The target is a DDE Tnp4 domain-containing protein from Acanthomorphata.

Target sequence: MEVLEQIGTLGNCFISLPNACEKNASAAAFEQVCGLPGIIGAIDGCHIRIQWPPVRGDYMNRKAFYSILLQAIVDERGRFIDLFVGPPGRVHDARMLRTSTFYANWQEKMGKYTLLGDTAYIGQAFPFTEAPKRDNGALTSADNQRNARISRGRVVVEQAFGRLKCKWRRLRDLQNTRVDVMVRIVLAACYLHNMSIGASDVCQEHPMAVLGRG

Starting binder: QRKRPSAEEAVILMAGFLDLREAFKDDEEFKAYSYRAGAMIISLVESSLTDISEEDARLIYDFLEKNRERLRKYIDGERLEEVMEKVRRKR

A model of the two together, with the target as the first chain:
């Protein structure tokens, strides 16, 4: 039976955007994976299902279940580097991002670097994103290639959400009705997710490939 | 830029950990994991003490004191008391 021991990578569990040196390393790693320069992470949102919302209508999403939202930025190693948790499930991703602390301070946080996003993040409101062009039947070969590169790079955030939900199965179905408790639970689970990736960093493979079994 | 939580973030994380543990209290896989998580969290709290203000130290201490018995379920008691003493000296 393994005794609880101090984990030597505590700094890696802290959720914060990288410093300038770390950004350069992240951008090099993303370019290797997807071919796009200047990318330090991927942004997306996901729904965390709940059973007993305090205000039913606010929490009903378009897929007809109650949820709270988790917006995250995920780096090349599958780590959460920014979080916004708590918006009711009725809120759309673009609105959630526009109301976040990250959005209020994006220029300072991002500098010259960008984030991969899906079509929810298209537009002048999100100059810090690389988002695909919507398929209107007239996409060029270059457009399709760029869209494919964005999709390849975004795998990190899709895998991070998948790992989180697999490891913490009850996050899909929280029993508490208080939003502040639900927010704290999700936040704690995200920190533990980063800690588990730090523990697996001695592995030669991508953390998602090693930790895919929750 | 920061690699460590602020005092407020540390308190929120500890509270979230206690809530998460309660939600998963009957899960045997989580039970074994929770001791490792507890050790990680208390060490993260300790790391936040390096340049902590008296006000922030008081915030952390008040949380630890209020929740001592809940925390002892997942954190080695000697380790918890050690960290609480370090926080006490900083406030």
């Amino acid at each position: 039976m393994e005794v609880l021991e101090q984990i030597g990578t505590l700094g890696n569990c802290f959720i914060s955007l990288p410093n300038a040196c770390e950004k350069n390393a992240s951008a090099a790693a993303f370019e290797q994976v997807c071919g796009l320069p200047g990318i330090i992470g991927a942004i997306d949102g996901c729904h965390i299902r709940i059973q007993w919302p305090p205000v039913r209508g606010d929490y009903m999403n378009r897929k007809a279940f109650y949820s709270i939202l988790l917006q995250a930025i995920v780096d090349e190693r599958g780590r959460f580097i920014d979080l916004f948790v708590g918006p009711p499930g009725r809120v759309h991703d673009a609105r959630m991002l526009r109301t976040s602390t990250f959005y209020a301070n994006w220029q300072e946080k991002m500098g010259k670097y960008t984030l991969l996003g899906d079509t929810a993040y298209i537009g002048q409101a999100f100059p810090f994103t690389e988002a695909p062009k919507r398929d209107n039947g007239a996409l060029t070969s270059a457009d399709n290639q760029r869209n494919a590169r964005i999709s390849r790079g975004r795998v990190v955030v899709e895998q991070a959400f998948g790992r989180l939900k697999c490891k913490w199965r009850r996050l899909r179905d929280l029993q508490n009705t208080r939003v502040d408790v639900m927010v704290r639970i999700v936040l704690a689970a995200c920190y533990l997710h980063n800690m588990s990736i730090g523990a697996s960093d001695v592995c030669q493979e991508h953390p998602m490939a090693v930790l895919g079994r929750g | 830029q920061r690699k460590r939580p602020s005092a407020e973030e540390a308190v929120i994380l500890m509270a979230g950990f206690l809530d998460l543990r309660e939600a998963f209290k009957d899960d045997e896989e989580f039970k074994a994991y929770s001791y490792r998580a507890g050790a990680m969290i208390i060490s993260l709290v300790e790391s936040s003490l390096t340049d902590i203000s008296e006000e922030d130290a008081r915030l952390i201490y008040d949380f630890l004191e209020k929740n001592r018995e809940r925390l002892r379920k997942y954190i080695d008691g000697e380790r918890l008391e050690e960290v609480m003493e370090k926080v006490r000296r900083k406030r």

Every structure and binding outcome here was computed, and none was measured.

## Asp19Glu and Tyr35Phe

Due to Asp19Glu and Tyr35Phe, the predicted interaction was undermined. In the binder's first helix, Asp19 had formed a salt bridge with the target's Arg184 and rested against its Ile185. The longer glutamate kept the packing but lost the bridge, a plausible cost. Position 35, in the second helix, had no lasting target contact with either ring. The starting design remained the incumbent.

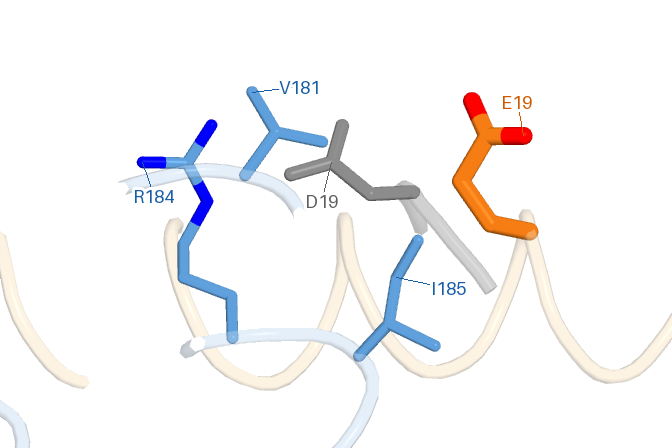
Asp19Glu near Val181, Arg184 and Ile185, with the old side chain gray, the new one orange and target residues blue. Throughout, dashed lines are the polar contacts of just the one model drawn; the text follows the consensus of the predictions, so the two can differ.

## Asp19Glu and Arg21Glu

Once Asp19Glu and Arg21Glu were introduced, the design became a weaker binder in the model. Arg21, also in the first helix, had made no steady contact with the target. The mutant could not be placed reliably, so contacts could not show whether the charge reversal or the longer acid was responsible.

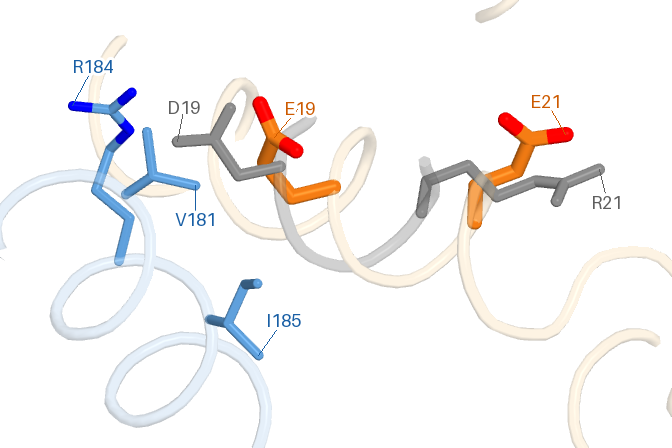
Asp19Glu and Arg21Glu, with target Val181, Arg184 and Ile185.

## Asp19Tyr

The takeaway for Asp19Tyr was that predicted binding deteriorated sharply, and no dependable pose emerged. A bulky, neutral ring cannot replace a carboxylate's salt bridge to the target's Arg184, which suggested that this position needed an acid.

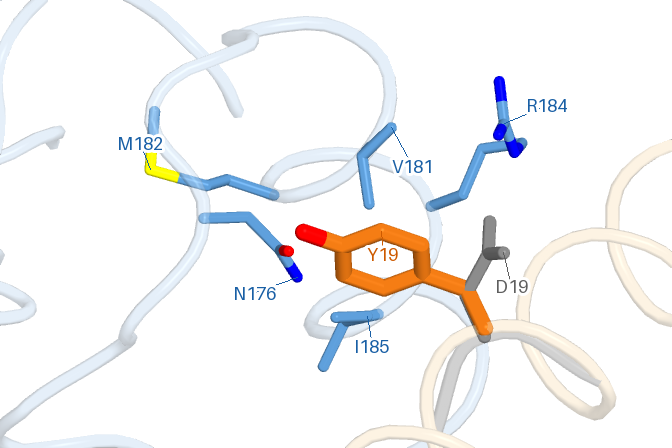
Asp19Tyr laid onto the earlier pose, near target Val181, Arg184 and Ile185.

## Phe24Trp

Due to Phe24Trp, the modelled interaction was severely undermined. Phe24, in the first helix, had lain against the target's Trp168 and Arg170. The mutant's placement was uncertain, but the larger indole may have been too much for that space.

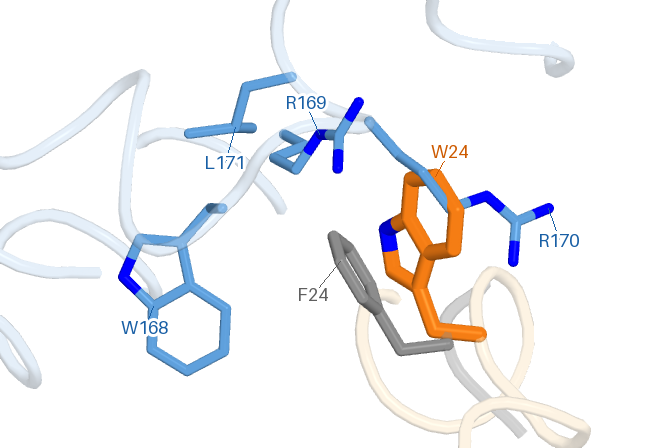
Phe24Trp laid onto the earlier pose, near target Trp168, Arg170 and Leu171.

## Ala32Met and Ile41Arg

With Ala32Met and Ile41Arg in place, the design became a far weaker binder by prediction. Neither second-helix residue had consistently touched the target, and the mutant had no trustworthy pose. An arginine might have been unwelcome near the target's greasy Leu192 and Met195, but the two changes could not be separated.

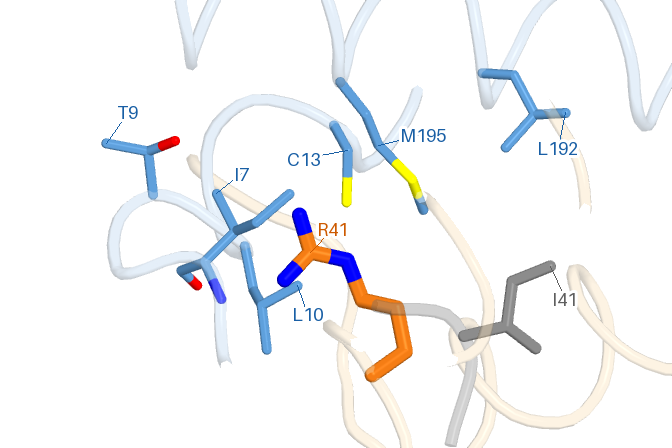
Ile41Arg laid onto the earlier pose, near target Leu10, Leu192 and Met195.

## Asp19Glu and Arg21Met

For Asp19Glu with Arg21Met, predicted binding improved greatly, and this mutant became the incumbent. The binder shifted, and Glu19 held the salt bridge to the target's Arg184 while packing against both Ile185 and Val181. Met21 had no steady target contact, and the binder's Glu9 left the target's Phe14.

Glutamate's extra methylene plausibly let it cover more nonpolar surface while still reaching the arginine. Yet the same change had featured in two losing mutants, so its value apparently depended on its partner, and neither change could be credited alone.

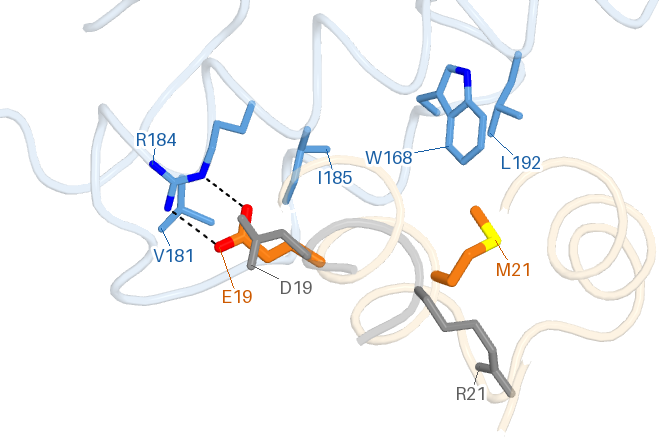
Asp19Glu and Arg21Met, with target Trp168, Val181, Arg184 and Ile185.

## Phe24Tyr

Due to Phe24Tyr, the computed interaction was weakened relative to the new incumbent. There, Phe24 had packed against the target's Arg170 and Leu171. Tyr24 met Trp168 instead, the binder moved, and its Asp27 lost a salt bridge to the target's Arg170. Together with the tryptophan result, this suggested little room for anything beyond a plain phenyl ring.

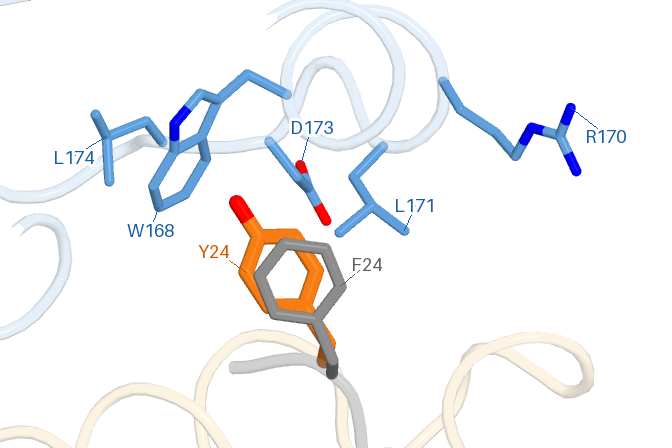
Phe24Tyr, with target Trp168, Arg170 and Leu171.

## Glu19Asp and Ala39His

Once Glu19Asp and Ala39His were introduced, the design was expected to bind less tightly. Asp19 kept the target's Arg184 and Ile185 but no longer reached Val181. In the second helix, Ala39 had only grazed the target's Leu211, whereas His39 hydrogen-bonded to its Gln6.

The pose shifted, adding hydrogen bonds from binder Arg2 to target Ser16 and from binder Ala23 to target Arg170, plus packing of binder Ala15 on Arg184. These gains evidently did not compensate, perhaps because the binder's Asp27 again lost its bridge to Arg170.

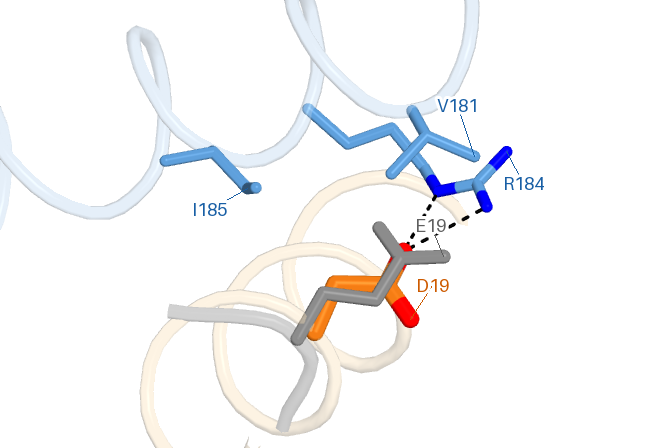
Glu19Asp, with target Val181, Arg184 and Ile185.

## Ala23Leu

The takeaway for Ala23Leu was that modelled binding deteriorated. This first-helix position merely brushed the target's Leu174 with either side chain, so the added bulk bought nothing. Meanwhile the binder moved, separating its Glu19 from the target's Arg184 and its Leu20 from Ile185, which probably explained the loss.

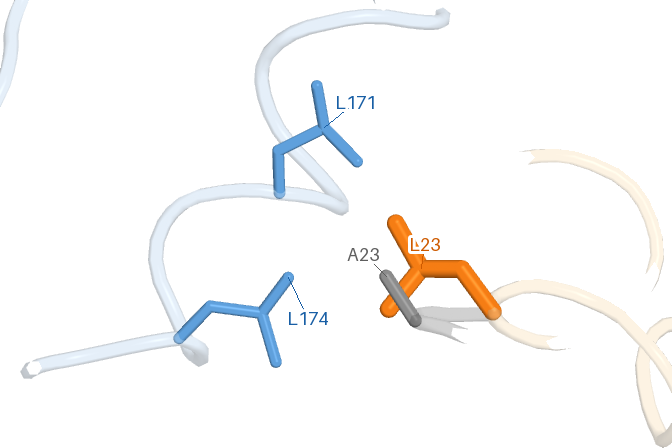
Ala23Leu, with target Leu171 and Leu174.

## Met40Glu

Due to Met40Glu, the predicted interaction was undermined. Both side chains lay against the target's Met195 from the second helix, but a carboxylate is a poor partner for a nonpolar methionine. In the shifted pose, the binder's Ile41 and Leu44 picked up the target's Tyr191, while binder Phe17 lost Ala188, Tyr191 and Leu192.

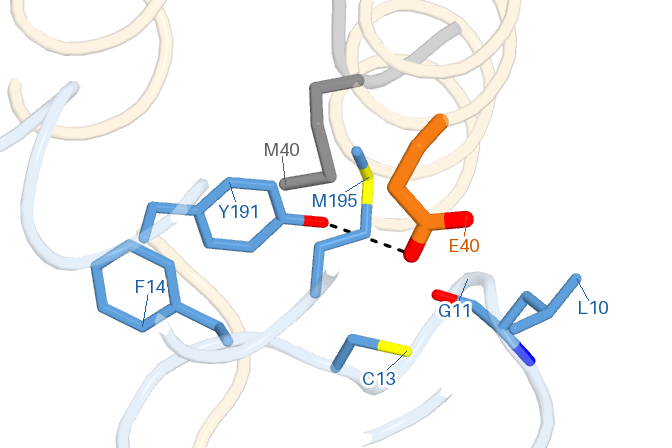
Met40Glu, with target Phe14, Tyr191 and Met195.

## Ala23Ile

Once Ala23Ile was introduced, the design became a weaker binder in the calculation. Isoleucine packed against the target's Leu174 and Ile185, where alanine had scarcely reached Leu174, so the contacts did not explain the result. As with leucine, the pose moved, hinting that extra bulk here displaced the helix.

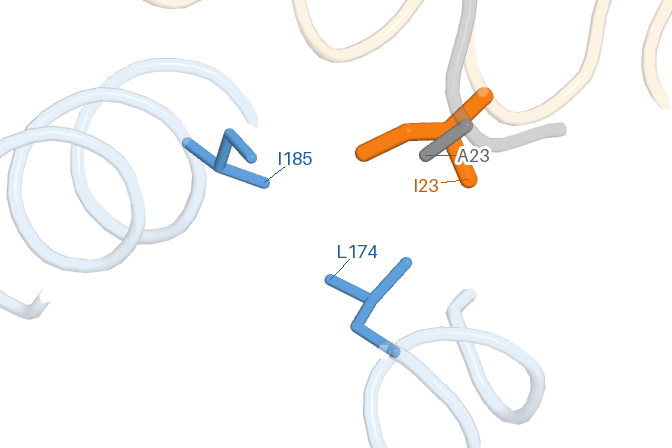
Ala23Ile, with target Leu174 and Ile185.

## Asp27Leu

For Asp27Leu, predicted binding deteriorated badly. Asp27, in the loop between the first two helices, had both packed against the target's Arg170 and paired with its charge. Leucine could only pack. The binder also shifted, losing the contacts of its Glu19 with Arg184 and its Leu20 with Ile185. New hydrogen bonds from binder Arg2 to target Ser16 were apparently a poor exchange for those salt bridges.

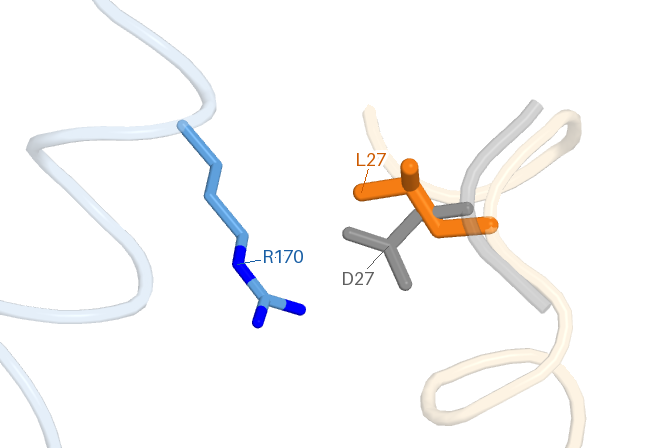
Asp27Leu beside target Arg170, with the old binder laid onto the new pose.

## Phe17Tyr

Due to Phe17Tyr, the computed interaction was greatly weakened, leaving no credible pose. Phe17, in the first helix, had sat against the target's Ala188, Tyr191 and Leu192. A hydroxyl pushed into that largely nonpolar patch might have clashed or been buried without a hydrogen-bond partner.

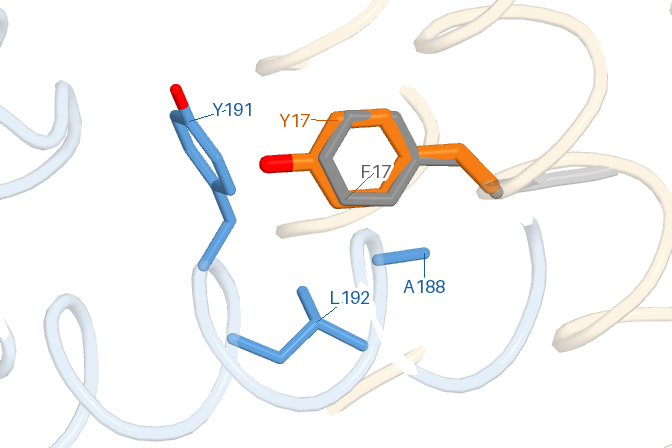
Phe17Tyr laid onto the earlier pose, near target Ala188, Tyr191 and Leu192.

## Phe30Trp

With Phe30Trp introduced, the design became a weaker predicted binder. Phe30, in the second helix, had packed against the target's Trp168, whereas Trp30 lay on Lys167 instead. The binder's Leu13 gained the target's Leu187 as the pose moved, but its Glu19 lost the bridge to Arg184. The larger ring seemed to fit poorly beside Trp168.

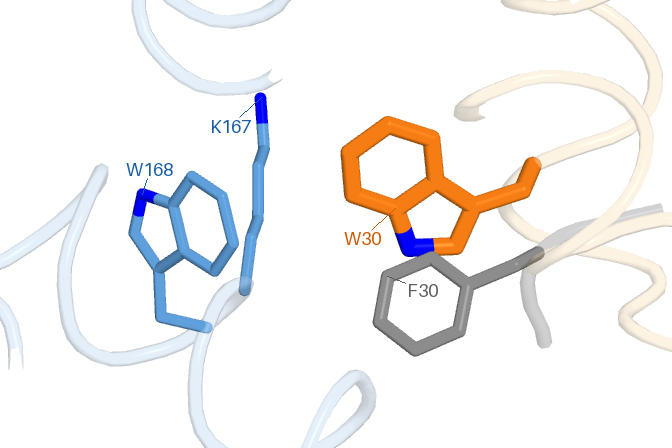
Phe30Trp, with target Lys167 and Trp168.

## Phe30Ile

The takeaway for Phe30Ile was that modelled binding improved, making this mutant the incumbent. Isoleucine kept the contact with the target's Trp168, and the binder resettled with its Met21 also on Trp168, its Ala37 on Leu192 and its Glu9 back on Phe14. Binder Phe17 gave up Ala188, Tyr191 and Leu192, so those contacts were not indispensable. Where tryptophan had added bulk, a smaller hydrophobic side chain may have let both helices close around Trp168.

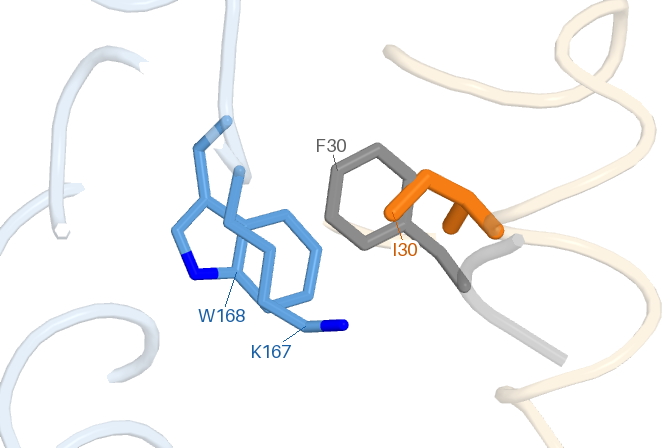
Phe30Ile, with target Lys167 and Trp168.

## Lys3Arg and Leu20Pro

Due to Lys3Arg and Leu20Pro, the predicted interaction was severely undermined, and the mutant could not be placed with confidence. Lys3, in the N-terminal loop, had only skimmed the target's Phe14 and Ser16. Leu20 had been central, meeting Trp168, Ile185, Ala188 and Ala189. Proline would sacrifice much of that packing and distort the first helix, making it the likelier culprit, though it was not tested alone.

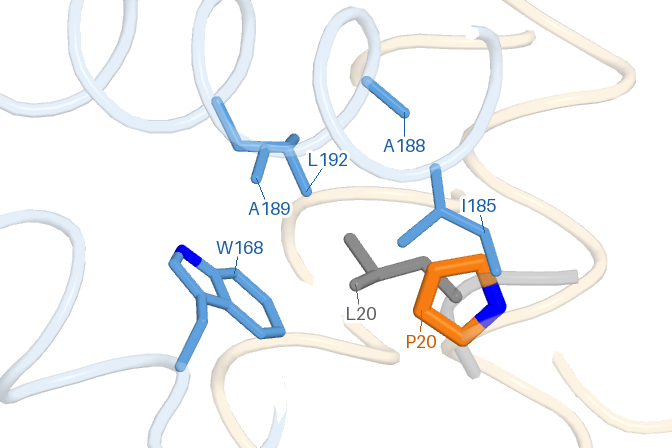
Leu20Pro laid onto the earlier pose, near target Trp168, Ile185, Ala188 and Ala189.

## What the predictions favored

The best design carried Asp19Glu, Arg21Met and Phe30Ile. It was predicted to bind far better than the start, with a confidently modelled interface.

Final binder: QRKRPSAEEAVILMAGFLELMEAFKDDEEIKAYSYRAGAMIISLVESSLTDISEEDARLIYDFLEKNRERLRKYIDGERLEEVMEKVRRKR

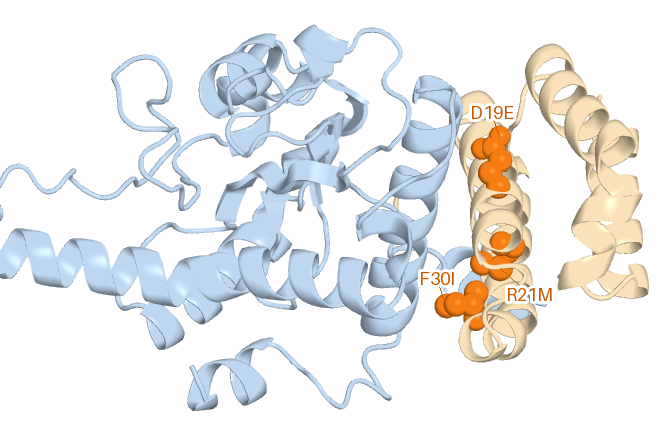
The final complex, with the target pale blue, the binder pale orange and the changed side chains as orange spheres.

The predictions favored a hydrophobic face spread across two helices. The binder's Leu20, Met21, Phe24, Ile30 and Tyr33 gathered around the target's Trp168, with Leu20 also reaching Ile185, Ala188 and Ala189. Binder Leu13 covered Ala188 and Tyr191, Ala37 and Ile41 met Leu192, and Met40 and Leu44 met Met195. At the edge, binder Pro5 and Glu9 rested on the target's Phe14.

They also favored acids facing the target's arginines. Binder position 19 did best as glutamate, in company with Met21, bridging to Arg184. Aspartate was strongly preferred to leucine at binder position 27, although its bridge to Arg170 was not among the final design's contacts.

Moderate size suited the binder best, with alanine at 23, isoleucine at 30 and phenylalanine at 17 and 24. The predictions argued against enlarging those rings or adding hydroxyls to them, against an acid facing Met195, and probably against proline in the first helix. New contacts alone were a poor guide, since every mutant seen to lose a salt bridge to Arg184 or Arg170 was predicted to bind worse, whatever it gained elsewhere.